# Reading an antibody interface with HupF

The target is the bacterial hydrogenase assembly protein HupF: MCLSIPSQVVELHDDGNVTVDTMGVKRTVSCHLLDEALEIGDYVLIHIGFVMNKIDKAAALESLELYKEIVEKLEAEENA

The starting antibody Fv is: VH: EVTLKESGPALVKPTQTLTLTCTFSGFSLDEVYTAVGWIRQPPGKALEWLANILIKDYKIYNPSLKNRLTISKDTSKNQVVLTMTNMDPVDTATYYCARIADDTLTVWGQGTMVTVSS VL: DIQMTQSPSSLSASVGDRVTITCLASEDILISLAWYQQKPGKAPKLLIYAAAFLASGVPSRFSGSGSGTDYTLTISSLQPEDFATYYCQQNYNYPLTFGGGTKVEIK

Co-folded model of the target and the binder:
């Protein structure tokens, strides 16, 4: 079971790393565990700093909507 | 049921190499999204992450200690081994191994106290 | 490296009190935060993952909230078995880092 927020590839690096954007937050992660090439615009799932797999765009956007709803609820409750 | 247990020496002299073994059951390191990590805690102080080992023998070390740490696994024995070189009294701590699942340290071993003293 | 700052470092409370512990990350960690409970002489135990989700077997009086850089752990009605030290930990990026801990003591 994996709780992972989809991330979008925004930059490719020569060293086998990629920069991803996750809900507006950028980070650079390793693709060492992934067996396929990535392109800018691809959606991926990340596990502790590693790209684990590429994910379909429609599925990624659906998951991101769910996560956005969760975050909005947590922020609304945070005023307590 | 997932369990982990640390084993190794209780006392190490300065400059010696520490070798700790984590023996685990209830999961396999061949599983995706699963890892074993090592964490230490000096007496009365906060927790410090040391290293993780993942599938495909991929290894990650705390950069402040990376030249001193080596992590390895033996999947046939359900063991992970941590080696730390050039031990110093400041390395006196309880050392834990833990199962990582879903990016969190879900199950911890009981810990083993290692004292570094002449 | 992502620094985790916990406050307070210690607190005294009575059974039945509502207790709140805060954890600040030096950068946005996208709810990639866990809370652990540690009793004296024992290993830490996972309480909460992904900022707000209770681990299996954790009583409902424990809750987590927050996003971005600011996170909280709340115990709605403190019980005798809750006197322990609590640690937050980010699992967003390596190196994995812990807060300094909050010791909860009986008043």
């Amino acid at each position: 079971m994996c709780l992972s927020i989809p991330s979008q590839v925004v930059e490719l690096h020569d060293d086998g790393n990629v920069t991803v954007d996750t809900m507006g937050v950028k980070r650079t992660v390793s693709c060492h565990l992934l067996d396929e090439a990535l392109e800018i615009g691809d959606y991926v799932l990340i596990h502790i700093g590693f790209v684990m797999n590429k994910i379909d765009k429609a599925a990624a956007l659906e998951s991101l909507e769910l996560y956005k709803e969760i975050v909005e609820k947590l922020e609304a409750e945070e005023n307590a | 049921e997932v369990t982990l247990k640390e084993s190794g020496p209780a006392l190490v002299k300065p400059t010696q190499t520490l070798t700790l073994t984590c023996t685990f059951s209830g999961f396999s390191l061949d599983e995706v999204y699963t890892a074993v990590g090592w964490i230490r805690q000096p007496p009365g102080k906060a927790l410090e992450w040391l290293a993780n080992i993942l599938i495909k023998d991929y290894k990650i070390y705390n950069p402040s200690l990376k030249n001193r740490l080596t992590i390895s696994k033996d999947t046939s024995k359900n063991q992970v081994v941590l080696t730390m070189t050039n031990m110093d009294p400041v390395d006196t701590a309880t050392y834990y191994c833990a199962r990582i699942a879903d990016d969190t340290l879900t199950v911890w071993g009981q810990g083993t106290m290692v004292t570094v003293s002449s | 490296d992502i620094q985790m700052t916990q406050s307070p470092s210690s607190l005294s409370a009575s059974v039945g009190d509502r207790v709140t512990i805060t954890c600040l990350a030096s950068e946005d960690i996208l709810i990639s935060l866990a809370w652990y409970q540690q009793k004296p002489g024992k290993a830490p135990k996972l309480l909460i993952y992904a900022a707000a989700f209770l681990a299996s077997g954790v009583p409902s009086r424990f809750s987590g909230s927050g996003s971005g850089t600011d996170y909280t752990l709340t115990i709605s009605s403190l019980q005798p078995e809750d006197f322990a030290t609590y640690y937050c930990q980010q699992n967003y990026n390596y190196p994995l880092t812990f807060g300094g801990g909050t010791k909860v003591e009986i008043k």

VH faces a largely hydrophobic HupF surface formed by Leu33, Ile48, Phe50 and Met52, with Asp35 and His47 alongside. VL reaches Leu3, the Thr22 to Arg27 segment and the C-terminal helix.

All structures here are models, and each verdict comes from a predicted interface score, with no affinity measured. Antibody residues carry VH or VL and are numbered sequentially along each chain; unprefixed residues belong to HupF. Each variant is built on the best design so far, called the parent.

## The VH loops and their VL neighbours

VH K56Y/I60M changes two CDR-H2 residues. The lysine lies against Leu33, hydrogen-bonds to its backbone and forms a salt bridge with Asp35, while the isoleucine contacts Phe50. The variant scores far below the parent and cannot be placed reliably on HupF. Losing the lysine's polar bonds is a plausible cause, though either mutation could contribute.

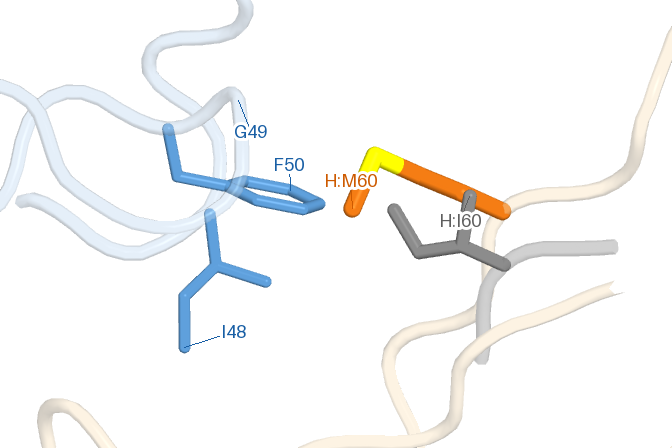
VH I60M near Ile48 and Phe50, with the old side chain gray, the new one orange and target residues blue. Only one of the repeated predictions is pictured each time, with dashes for its possible hydrogen bonds; the discussion ignores those that don't recur across predictions.

VH Y33F/D102N alters a CDR-H1 tyrosine that contacts His47 and Met52 and hydrogen-bonds to Asn53, plus a CDR-H3 aspartate that grazes Met1, Cys2 and His47. It scores level with the parent. Phenylalanine keeps only Met52 and asparagine brushes Cys2, suggesting that the Asn53 bond is dispensable.

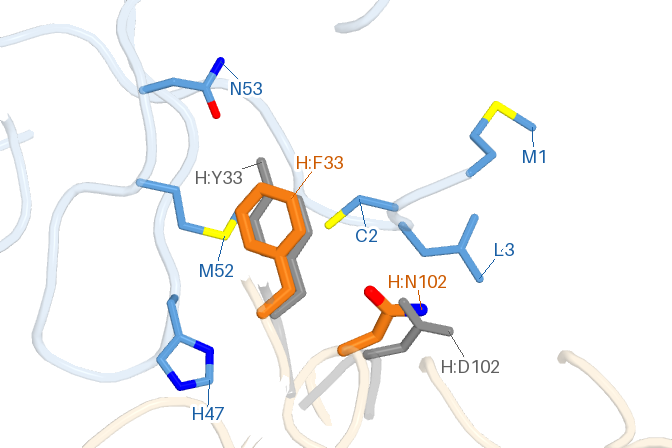
VH Y33F/D102N beside Cys2, His47, Met52 and Asn53.

VH Y33W/I55D with VL A50D replaces that same tyrosine, an isoleucine skimming Leu33 and an alanine against Leu3. The score hardly moves. Tryptophan spreads across Leu33, His47, Phe50, Val51 and Met52, VH Asp55 makes no lasting contact, and VL Asp50 hydrogen-bonds to the Leu3 backbone. The cost of putting charges near hydrophobic residues may cancel the added packing.

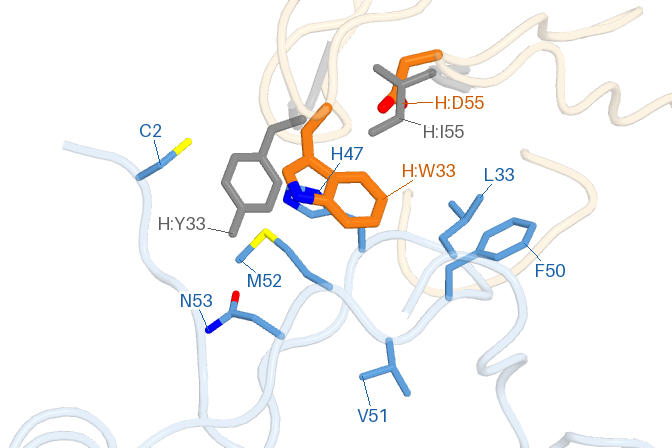
VH Y33W/I55D with Leu33, His47, Phe50 and Met52.

VH K56M/Y58A/D103N replaces the lysine paired with Asp35, a tyrosine covering His32, Leu33 and Phe50, and a CDR-H3 aspartate hydrogen-bonded to His47 and the Ile48 backbone. This lands far below the parent, with no dependable model of the complex. The lysine is again a suspect, but so are the lost ring and negative charge.

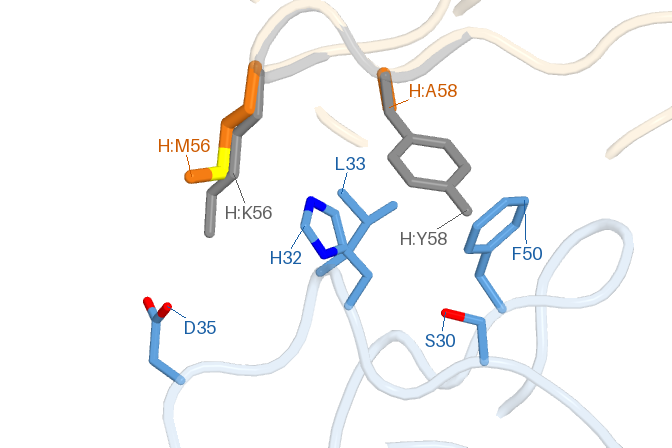
VH K56M/Y58A laid onto the parent's pose, near His32, Leu33, Asp35 and Phe50.

VH Y33H with VL Y49I/Y92H swaps three tyrosines: the one by Met52, a framework residue against Leu3, and a CDR-L3 residue against Val25 and Arg27. Variant and parent score about alike. VH His33 retains Met52, VL Ile49 loses steady contact, and VL His92 keeps the Arg27 contact and backbone hydrogen bond. None of these tyrosines seems essential in this background.

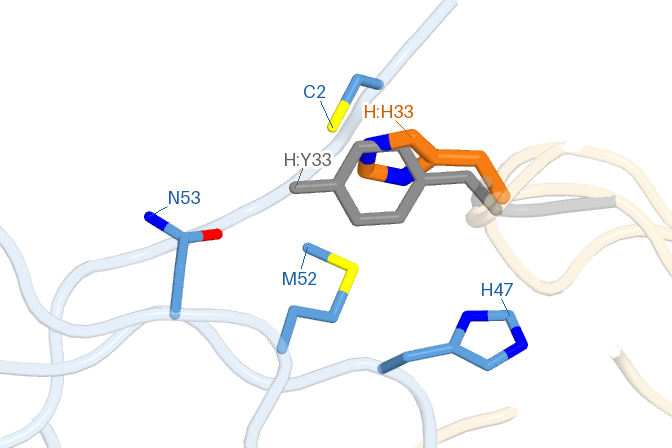
VH Y33H among Cys2, His47, Met52 and Asn53.

## CDR-L3, between Arg27 and Ile48

VL Y92W/Y94L, still on the starting design, changes the tyrosine at Val25 and Arg27 and another resting on Ile48. It scores above the parent and takes its place. Tryptophan adds Thr22 to the existing contacts, while leucine only grazes Ile48 and Gly49. Elsewhere, VL Ile31 reaches Val71 and VH Tyr58 hydrogen-bonds to the His32 backbone. The broader indole ring probably helps, although it is not tested alone.

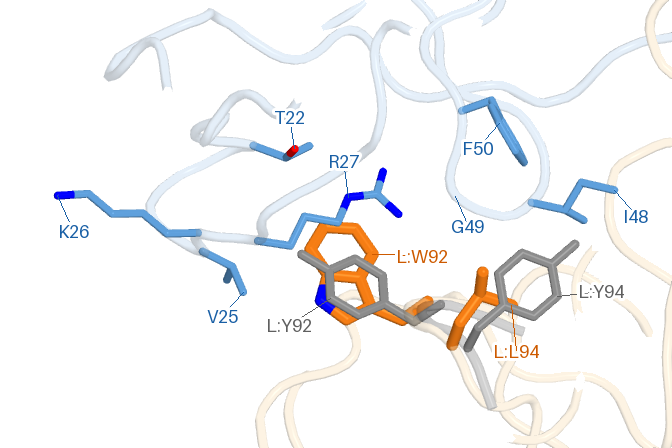
VL Y92W/Y94L facing Thr22, Val25, Arg27 and Ile48.

VL F53V/W92Y shrinks a CDR-L2 phenylalanine touching Leu3 and Ile70 and returns the tryptophan by Arg27 to tyrosine. The score falls far below the parent's. Valine merely brushes Met1, and tyrosine gives up Thr22 while gaining a bond to the Val25 backbone. Reduced hydrophobic coverage at both sites is a likely explanation.

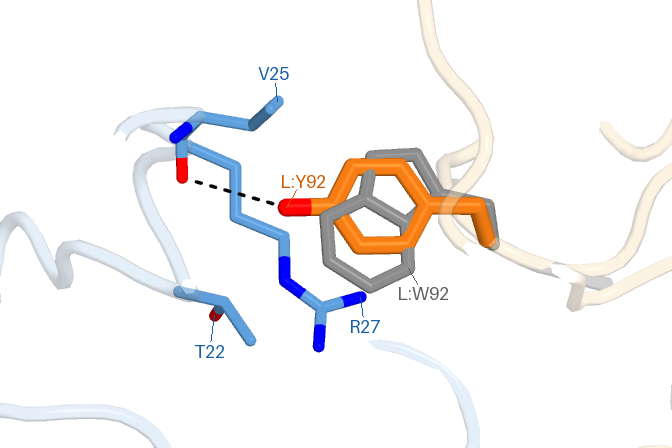
VL W92Y beside Thr22, Val25 and Arg27.

VH I55V with VL N93D/L94Y changes residues in marginal contact with Leu33, with Arg27 and Thr28, and with Ile48 and Gly49, respectively. The result is roughly a tie, so the parent stays. Valine settles against Leu33, aspartate only skims Thr28, and tyrosine covers Ile48 and Gly49 while hydrogen-bonding to the Ile48 backbone. Lost VH bonds to His32 and His47 may offset those gains.

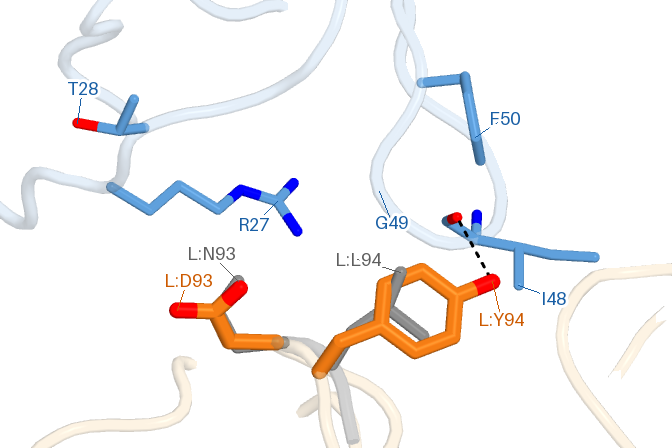
VL N93D/L94Y near Arg27, Thr28, Ile48 and Gly49.

VH Y33Q with VL A51V/W92H replaces the tyrosine at His47, Met52 and Asn53, an alanine just reaching Leu74, and the tryptophan spanning Thr22, Val25 and Arg27. It scores far below the parent. Valine meets Leu74 more fully, but glutamine holds only a hydrogen bond to His47, and histidine keeps only Arg27. Giving up two large aromatic surfaces probably outweighs the valine's contact.

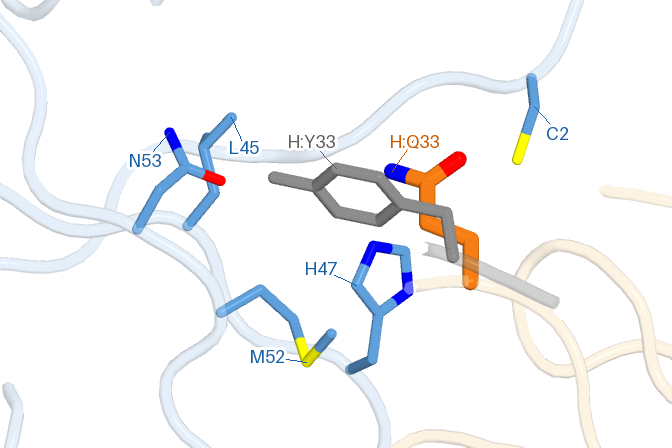
VH Y33Q with His47, Met52 and Asn53.

## Around Leu33, Phe50 and Met52

VH V32A/Y58M trims a valine touching Met52 and replaces the tyrosine over His32, Leu33 and Phe50. Scoring above the parent, this pair is carried forward. Alanine nearly loses Met52, while methionine covers the tyrosine's partners without its hydrogen bond. VH Ile55 now rests against Leu33 and Met52, so a smaller side chain and a more flexible one may let the loops settle better.

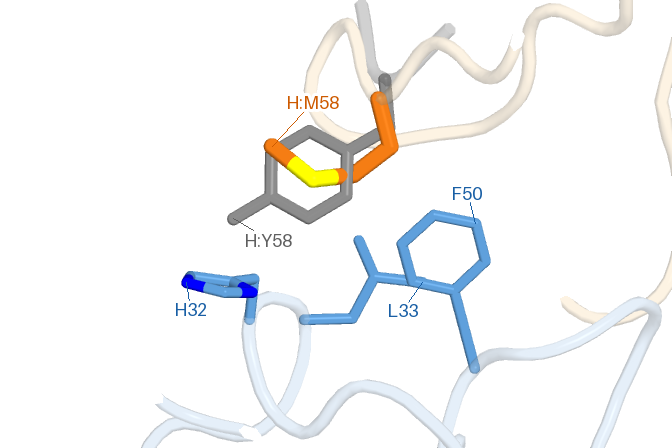
VH Y58M against His32, Leu33 and Phe50.

VH I55V/D103L with VL L30P alters that isoleucine, the aspartate bonded to His47 and Ile48, and a CDR-L1 leucine contacting Ile5, Thr22 and Met23. The combination comes in far below the parent. Valine keeps only Leu33, VH Leu103 touches His47 with neither hydrogen bond, and proline contacts Val25 instead. Unsatisfied polar groups and lost CDR-L1 packing could both be responsible.

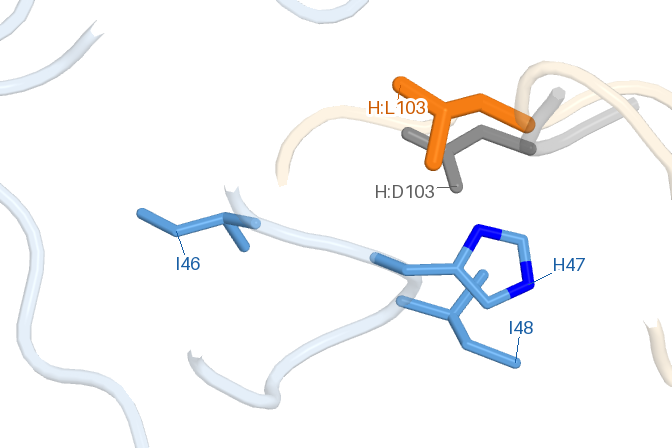
VH D103L beside Ile46, His47 and Ile48.

VH A32M/I60V with VL L94Y changes two residues in glancing contact with Met52 and Phe50, respectively, and the leucine now lying on Ile48 and Gly49. It scores above the parent and becomes the new one. Methionine engages Met52, valine meets Phe50, and tyrosine adds a hydrogen bond to the Ile48 backbone. VH Ala35 and VH Ile100 also close in on Ile48. Since VL L94Y appeared in an earlier tie, any benefit from it may depend on the accompanying mutations.

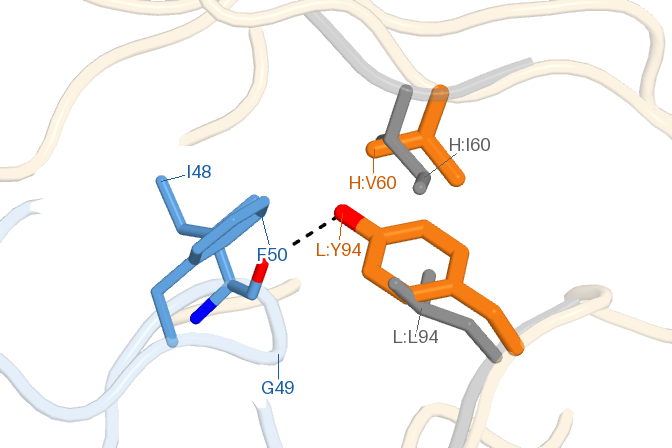
VL L94Y and VH I60V around Ile48, Gly49 and Phe50.

## Arg27, Ile48 and the target's N-terminus

VH D102I with VL W92Q replaces an aspartate now hydrogen-bonded to the Met1 backbone and the tryptophan on Val25 and Arg27. This variant scores below the parent. Isoleucine only grazes Cys2, and glutamine gains a hydrogen bond to Arg27 but leaves Val25. The new bond apparently cannot repay the lost ring and Met1 contact.

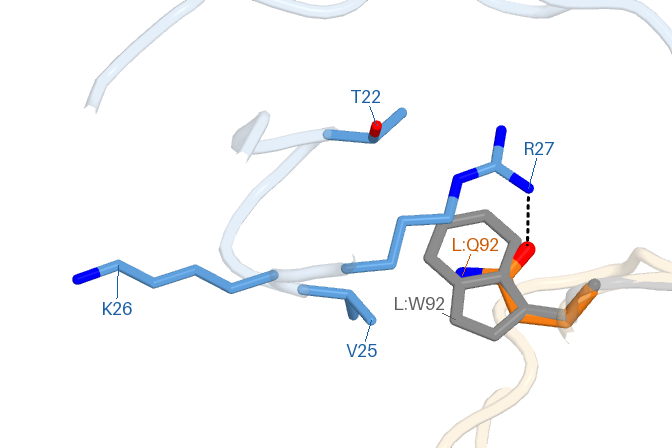
VL W92Q near Thr22, Val25 and Arg27.

VH A35L/L54Y enlarges two residues touching Ile48, the second of which also contacts Phe50. The score drops below the parent's. VH Leu35 meets His47, while VH Tyr54 contacts Leu33, His47 and Phe50 and bonds to the Ile48 backbone. Both positions stop packing against Ile48, as does VH Ile100, suggesting that the added bulk disturbs a close fit.

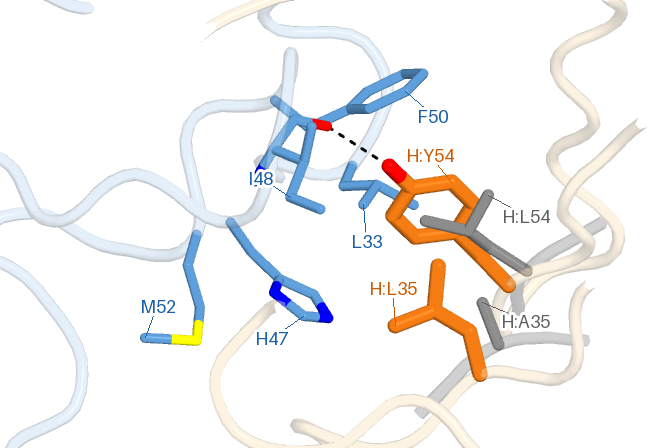
VH A35L/L54Y among Leu33, His47, Ile48 and Phe50.

VH M32A/L105P with VL N93T changes the methionine on Met52, a CDR-H3 leucine without consistent target contact, and an asparagine against Arg27. It scores below the parent. Threonine keeps Arg27, but alanine loses Met52 and proline makes no stable contact. VH Ala35 and VH Ile100 also leave Ile48, perhaps because proline reshapes CDR-H3. VH Ala32 was part of an earlier improvement, so it may not explain the drop alone.

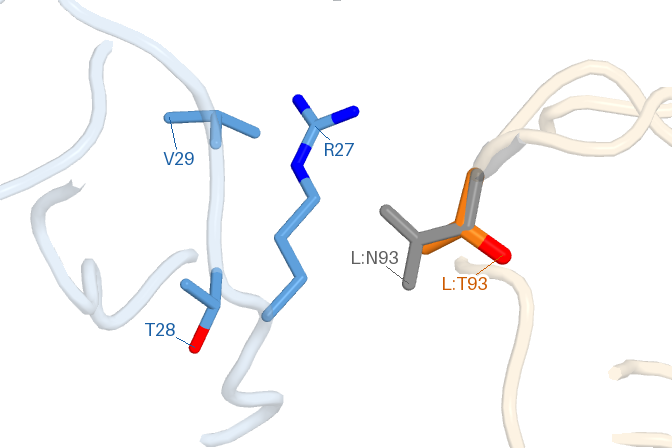
VL N93T beside Arg27, Thr28 and Val29.

## The whole interface

The best design carries VH V32M/Y58M/I60V and VL Y92W, and scores far above the start with a confidently predicted interface: VH: EVTLKESGPALVKPTQTLTLTCTFSGFSLDEMYTAVGWIRQPPGKALEWLANILIKDMKVYNPSLKNRLTISKDTSKNQVVLTMTNMDPVDTATYYCARIADDTLTVWGQGTMVTVSS VL: DIQMTQSPSSLSASVGDRVTITCLASEDILISLAWYQQKPGKAPKLLIYAAAFLASGVPSRFSGSGSGTDYTLTISSLQPEDFATYYCQQNWNYPLTFGGGTKVEIK

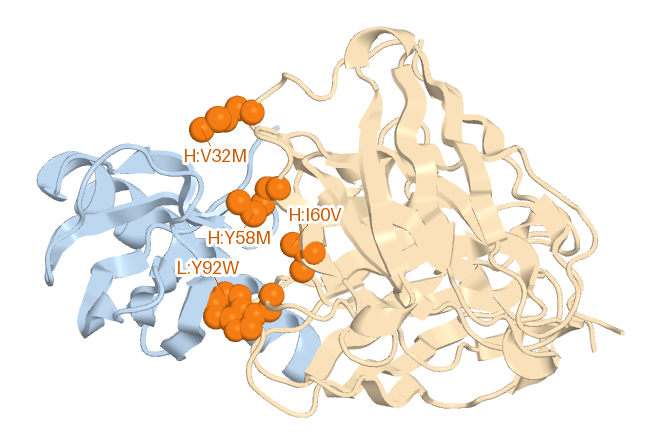
The final complex, with HupF pale blue, the antibody pale orange and side chains that differ from the start as orange spheres.

The predictions favor hydrophobic coverage of Leu33, Ile48, Phe50 and Met52, supplied here by methionines at VH 32 and VH 58, a small VH Ala35, and aliphatic VH Leu54, VH Ile55, VH Val60 and VH Ile100. On the other side they favor VL Trp92 over Val25 and Arg27, VL Phe53 at Leu3, and VL Leu30 at Ile5 and Thr22.

The polar residues to keep appear to be VH Lys56, paired with Asp35, and VH Asp103, bonded to the Ile48 backbone. VH 33 tolerates several aromatic rings, and VL 94 accepts leucine or tyrosine.

Lower scores accompany removing those polar anchors, shrinking VL Trp92 or VL Phe53, enlarging VH 35 and VH 54 together, or placing proline at VL 30 or VH 105. Because every variant combines mutations, each of these preferences remains an inference about predicted binding.